The binder covers a patch of a bacterial acetyltransferase made of short strands and the loops that link them. A tryptophan lies toward one end of this surface, among several glycines and alanines. Toward the other end, valine and isoleucine side chains form a nonpolar stretch bordered by arginines. The binder, a helical miniprotein of 93 residues, meets the patch mainly with its second and third helices. All structures and changes in binding described here are predictions, and none has been measured.

The target sequence is: MRAFNAVGYADAAGKYAILKEMLGGVGRNVLIASNVQIYTATHSVIPEERRLSGGGDACITIAKPVTIKDNAWIGGGAIILPGVTIGEGTTIGAGSVVTKDIPDRCVAIGSHCRMIRTL

The starting binder sequence is: QNLNAFLSKILKRLVRKLIRLIEKVAAETTDPDEKEILQFDSSFFSDVEEFADNLGGNIQQIIDILKAAIKETKNPELKKAYQEVADFLEKNQ

In the starting model, the target's Trp73 is surrounded by the binder's Phe44, Asp47, Val48, Asn58, Gln61 and Ile62. The binder's Phe40 and Ile65 cover the area around the target's Thr91 and Val107, while acidic binder residues pair with the target's Arg105, Arg114 and Arg117. Each variant is compared with the baseline, meaning the best design up to that point, and every replacement is made in the binder.

The first replacement is Q61L, in the third helix. Gln61 rests against the target's Trp73 and forms hydrogen bonds with Thr91 and with the backbone of Asn71, Gly89 and Thr90. Predicted affinity rises, and this variant becomes the baseline. Leu61 gives up those hydrogen bonds but still touches Trp73, and the binder's Leu55 now reaches the same ring. A polar group must shed water to bind, so its hydrogen bonds can be worth less than they appear. A compact nonpolar side chain probably suits this spot beside the tryptophan better.

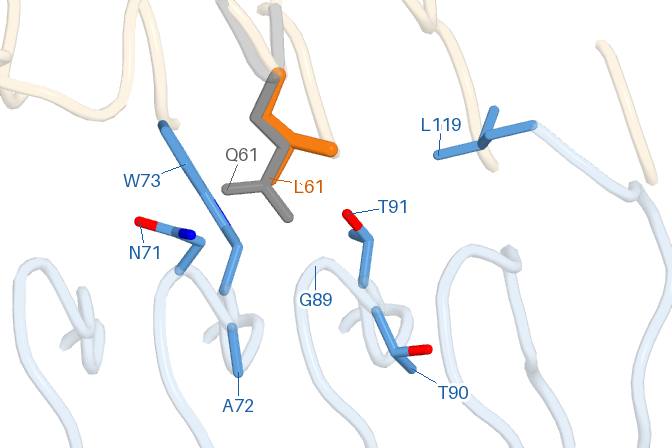
Q61L with the target's Asn71, Trp73, Gly89, Thr90 and Thr91, showing the old side chain in gray, the new one in orange and target residues in blue. In every panel, a dashed line is a polar contact in that particular model; the description keeps to bonds found in a majority of the models.

E50L changes a second-helix glutamate that only grazes the target's Ser34. The prediction is essentially unchanged, so Glu50 stays. Leu50 finds no lasting contact with the target, and a hydrophobic side chain has little to offer unless it can be buried against something.

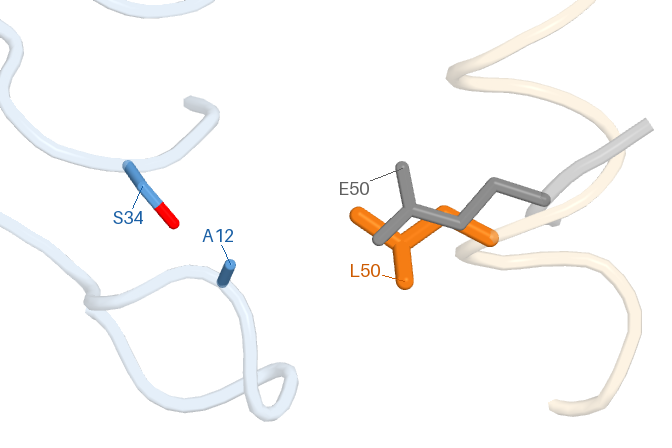
E50L, with the target's Ala12 and Ser34.

In I62M, methionine takes the place of a third-helix isoleucine that lies against the target's Trp73. This variant comes out behind in the prediction and is dropped. Met62 hardly reaches the ring, and the binder's Asn58 loses its hydrogen bond to the backbone of the target's Asn29. The long, flexible methionine seems to fill the space less snugly than a branched side chain does.

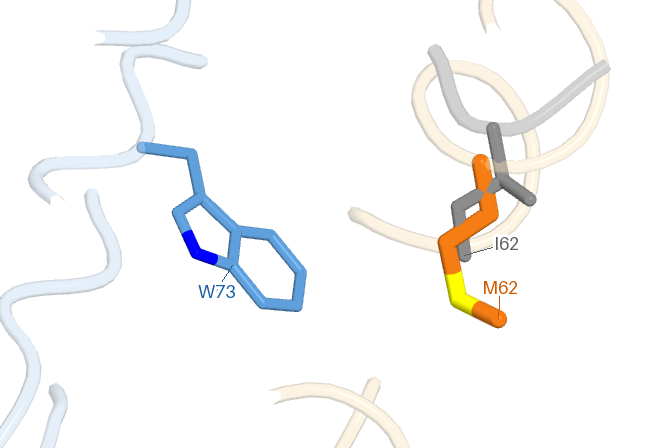
I62M beside the target's Trp73.

F40R acts on the second helix, where Phe40 spreads across the target's Thr91, Gly93, Val107 and Ile109. Predicted affinity falls sharply, and Phe40 is retained. The model no longer places the binder with confidence, so the arginine's contacts cannot be described. The likely trouble is that a flat nonpolar ring, well suited to lying over a glycine and its hydrophobic neighbors, has been exchanged for a charge that is costly to bury. The target's nearby arginines may also repel it.

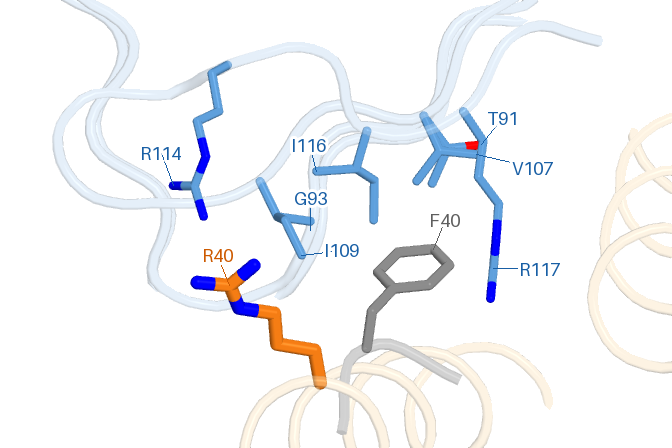
F40R, with the target's Thr91, Gly93, Val107, Ile109 and neighboring Arg114 and Arg117.

D47E lengthens an acidic side chain in the second helix by one methylene group. Asp47 touches the target's Trp73 without hydrogen bonding to it. The replacement is predicted to boost binding, and the baseline becomes Q61L+D47E. Glu47 lies against the target's Trp73 and Gly75, and it forms hydrogen bonds with Trp73 and the backbone of Gly76. Since the charge is the same, the gain probably comes from reach: the carboxylate can now meet donors that aspartate falls short of.

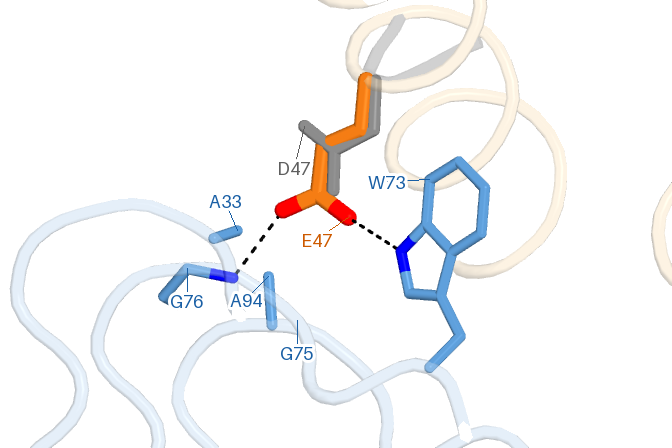
D47E, with the target's Trp73, Gly75 and Gly76.

N58S shortens a third-helix residue that hydrogen bonds to the backbone of the target's Asn29 and touches Leu31 and Trp73. The variant ranks level with the baseline and is not carried forward. Ser58 keeps only the Trp73 contact, which suggests that the others add little overall. It also makes the lost Asn29 bond a less likely explanation for the I62M result.

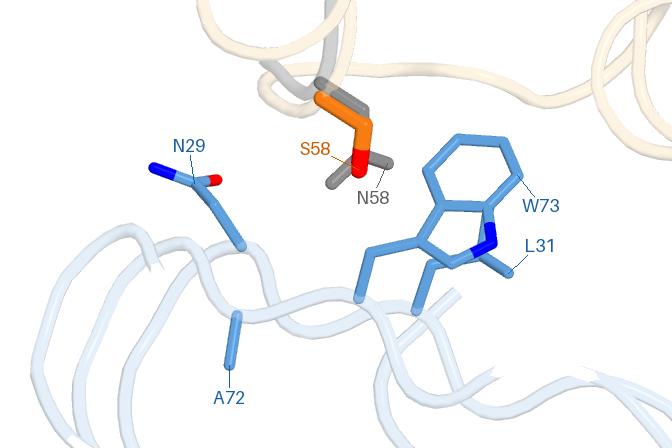
N58S, with the target's Asn29, Leu31 and Trp73.

At position 48 of the second helix, valine sits against the target's Trp73, and V48W puts a tryptophan there. The variant ranks far lower, leaving the baseline as it is. Trp48 still touches Trp73, but the binder's Glu47 and Leu55 no longer nestle against that ring, and its Phe51 comes away from the target's Ala33. The large indole apparently crowds a space that valine already fills, displacing its neighbors.

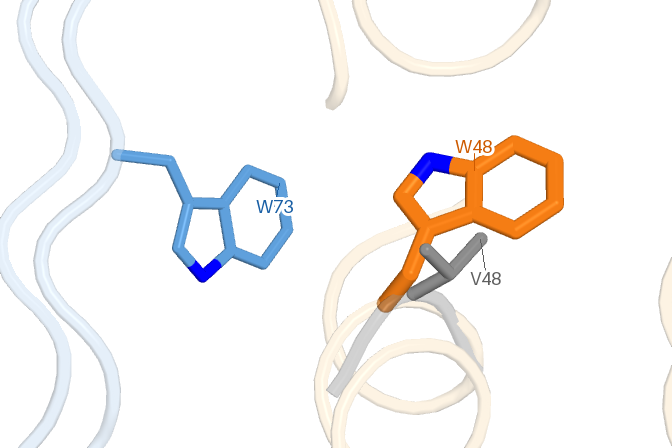
V48W beside the target's Trp73.

E36M replaces a second-helix glutamate that touches the target's Ile109 and forms a salt bridge with Arg114. Predicted affinity holds steady, and Glu36 remains. Met36 keeps the Ile109 contact and adds one with the target's Ile116, but cannot form the salt bridge. The two changes may offset each other, or neither may matter much.

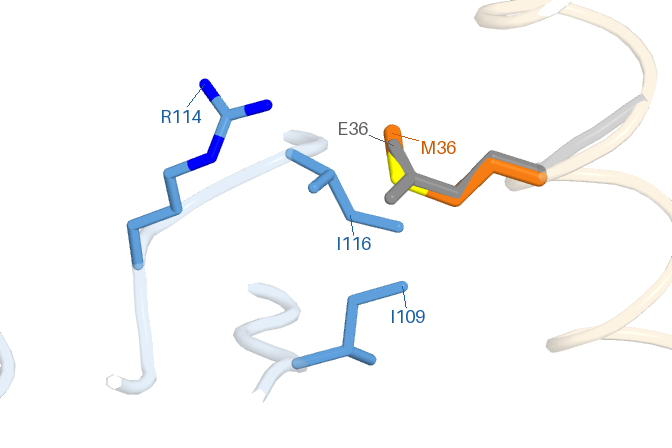
E36M, with the target's Ile109, Arg114 and Ile116.

I62L returns to the isoleucine that leans on the target's Trp73, exchanging it for its isomer. The prediction shows no real difference, so the baseline keeps Ile62. Leu62 maintains the contact with the ring that methionine largely lost. A branched aliphatic side chain of this size appears sufficient, wherever the branch falls.

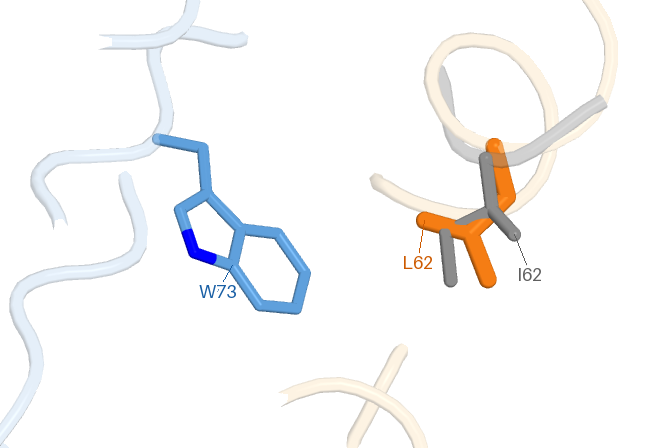
I62L beside the target's Trp73.

With L61F, the leucine introduced earlier, which contacts the target's Trp73, becomes phenylalanine. This is predicted to diminish binding greatly, and Leu61 stays. Phe61 touches more of the target, reaching Gly89, Thr91 and Leu119 as well as Trp73. Around it, however, the binder's Leu55 leaves Trp73, its Ile65 leaves Thr91, and its Asn58 loses the bond to Asn29. The ring probably wedges the surfaces apart, a reminder that one residue can gain contacts while the interface as a whole suffers.

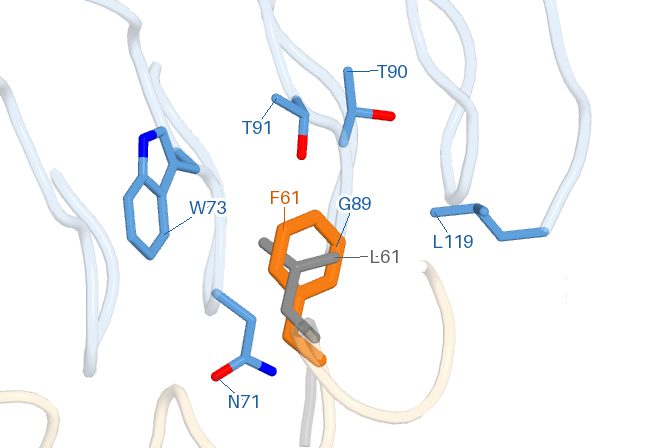
L61F, with the target's Trp73, Gly89, Thr91 and Leu119.

I62F places phenylalanine one position along, where Ile62 meets the target's Trp73. The variant comes out far behind in the prediction and is discarded. Phe62 contacts Trp73, and so now does the binder's Phe51, but the binder's Val48 and Leu55 both lose touch with it. The extra bulk seems to rearrange the cluster around the tryptophan. Taken with the methionine and leucine variants, this suggests that shape matters at position 62, and that being hydrophobic is not enough.

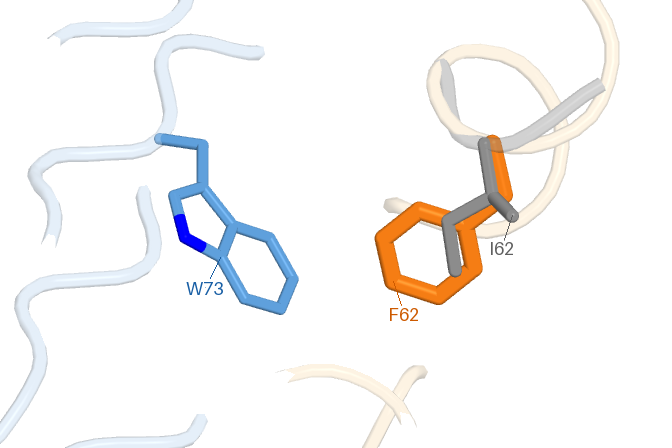
I62F beside the target's Trp73.

E36K reverses the charge of the glutamate that lies on the target's Ile109 and pairs with Arg114. The ranking barely moves, and the replacement is not adopted. Lys36 keeps the Ile109 contact and has no salt bridge. With negative, neutral and positive side chains all faring alike, the pairing with Arg114 appears to contribute little, perhaps because water competes for both charges.

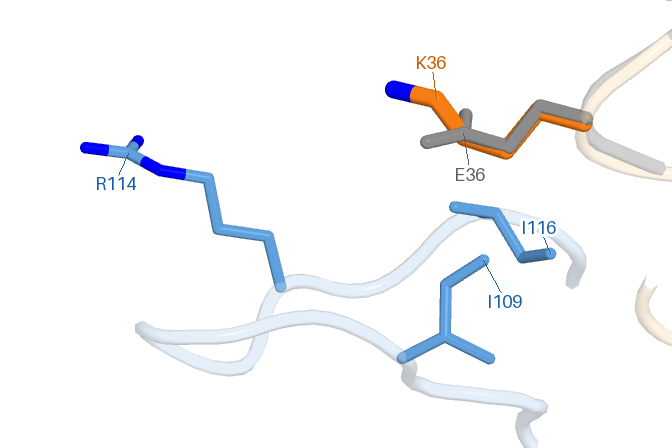
E36K, with the target's Ile109, Arg114 and Ile116.

N58A trims the asparagine that contacts the target's Asn29, Leu31 and Trp73 down to a methyl group. Predicted affinity neither rises nor falls appreciably, so Asn58 is kept. Like serine, Ala58 touches only Trp73. Because alanine has no side-chain hydrogen bonding at all, this strengthens the inference that position 58 does not need it.

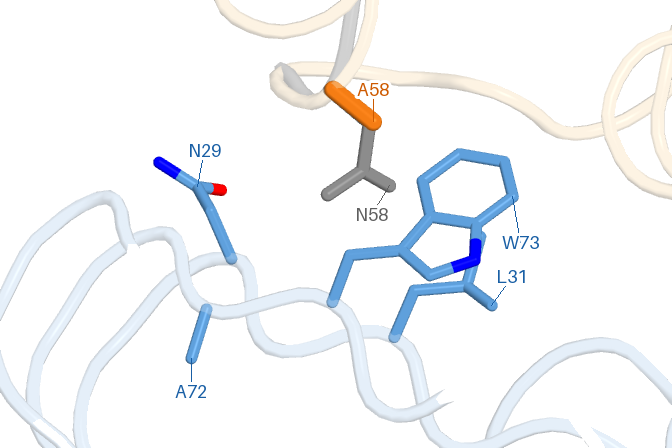
N58A, with the target's Asn29, Leu31 and Trp73.

D41E extends a second-helix aspartate that forms a salt bridge with the target's Arg117. The variant ranks about even with the baseline, which keeps Asp41. Glu41 makes the same salt bridge, while the binder's Glu72 loses its own bridge to Arg117 and its Ile65 slips off the target's Val107. These losses have no evident net effect. Unlike at position 47, the shorter acid already reaches its partner, which may be why added length brings nothing.

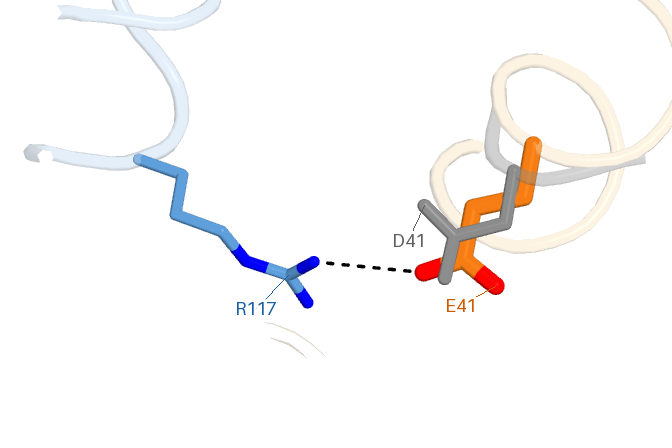
D41E beside the target's Arg117.

E47L puts leucine in place of the glutamate that lies along the target's Trp73 and Gly75 and hydrogen bonds to Trp73 and Gly76. Predicted affinity falls steeply, and Glu47 is retained. Leu47 touches the target's Ala33 and Trp73 but can form neither hydrogen bond. The binder's Phe51 also loses Ala33, and its Leu55 loses Trp73. Leucine probably leaves the target's donors without a partner while intruding on Phe51. The same residue that helps at position 61 is thus unsuited to this side of the tryptophan.

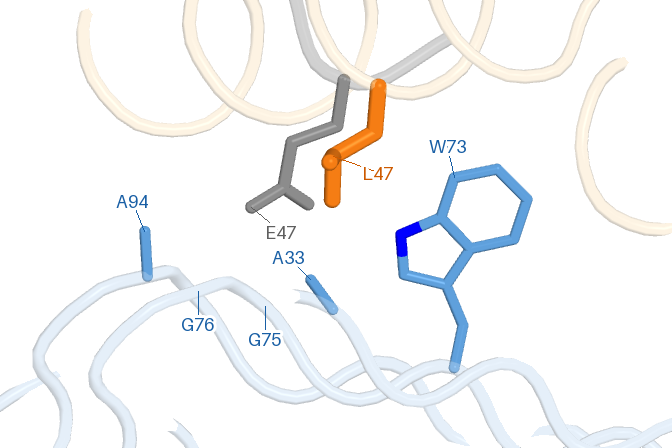
E47L, with the target's Ala33, Trp73, Gly75 and Gly76.

E49L changes a second-helix glutamate that has no persistent contact with the target. The prediction stays much the same, and the baseline is unaltered. Leu49 does not engage the target either, so there is presumably nothing at the interface for it to change.

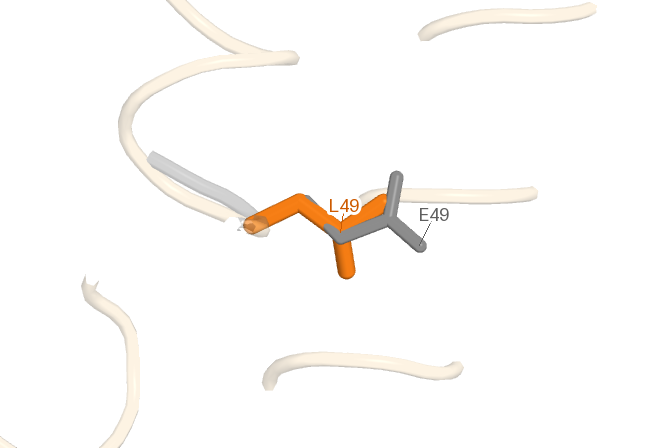
E49L, with no target residue near enough to be drawn.

The best design overall is Q61L+D47E. It ranks far higher than the starting binder in predicted affinity, and its interface is modelled with confidence.

Its sequence is: QNLNAFLSKILKRLVRKLIRLIEKVAAETTDPDEKEILQFDSSFFSEVEEFADNLGGNIQLIIDILKAAIKETKNPELKKAYQEVADFLEKNQ

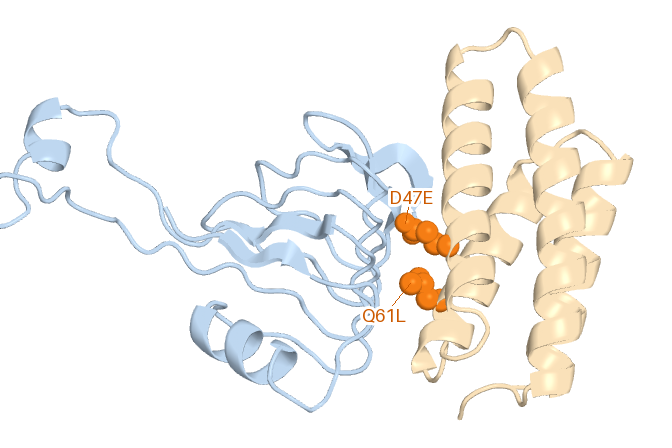
The whole final complex, with the target in pale blue, the binder in pale orange, and the Glu47 and Leu61 side chains as orange spheres.

For this target, the predictions favor a close-fitting collar around Trp73, built from binder side chains of moderate size: valine at 48, leucine at 61, and isoleucine or leucine at 62. Leu55, in the binder's loop, joins this collar, and it loses its contact in each of the poorly ranked variants that put a larger aromatic ring at 48, 61 or 62. Such rings are best avoided, as is methionine at 62. Binder position 47 favors glutamate, which is long and polar enough to hydrogen bond with the target's Trp73 and Gly76 backbone. Aspartate does less well there, and leucine far less.

The other anchor appears to be the binder's Phe40, which lies over the target's Thr91, Gly93, Val107, Ile109 and, in the final model, Ile116. The predictions favor keeping this ring and strongly disfavor arginine in its place. The binder's Phe44, Phe51 and Ile65 add nonpolar contacts, and its Asp64 and Glu72 pair with the target's Arg105 and Arg117, but none of these is varied, so their importance is untested. Either acid serves at binder position 41, and positions 36, 49, 50 and 58 tolerate every replacement tried without a predicted gain.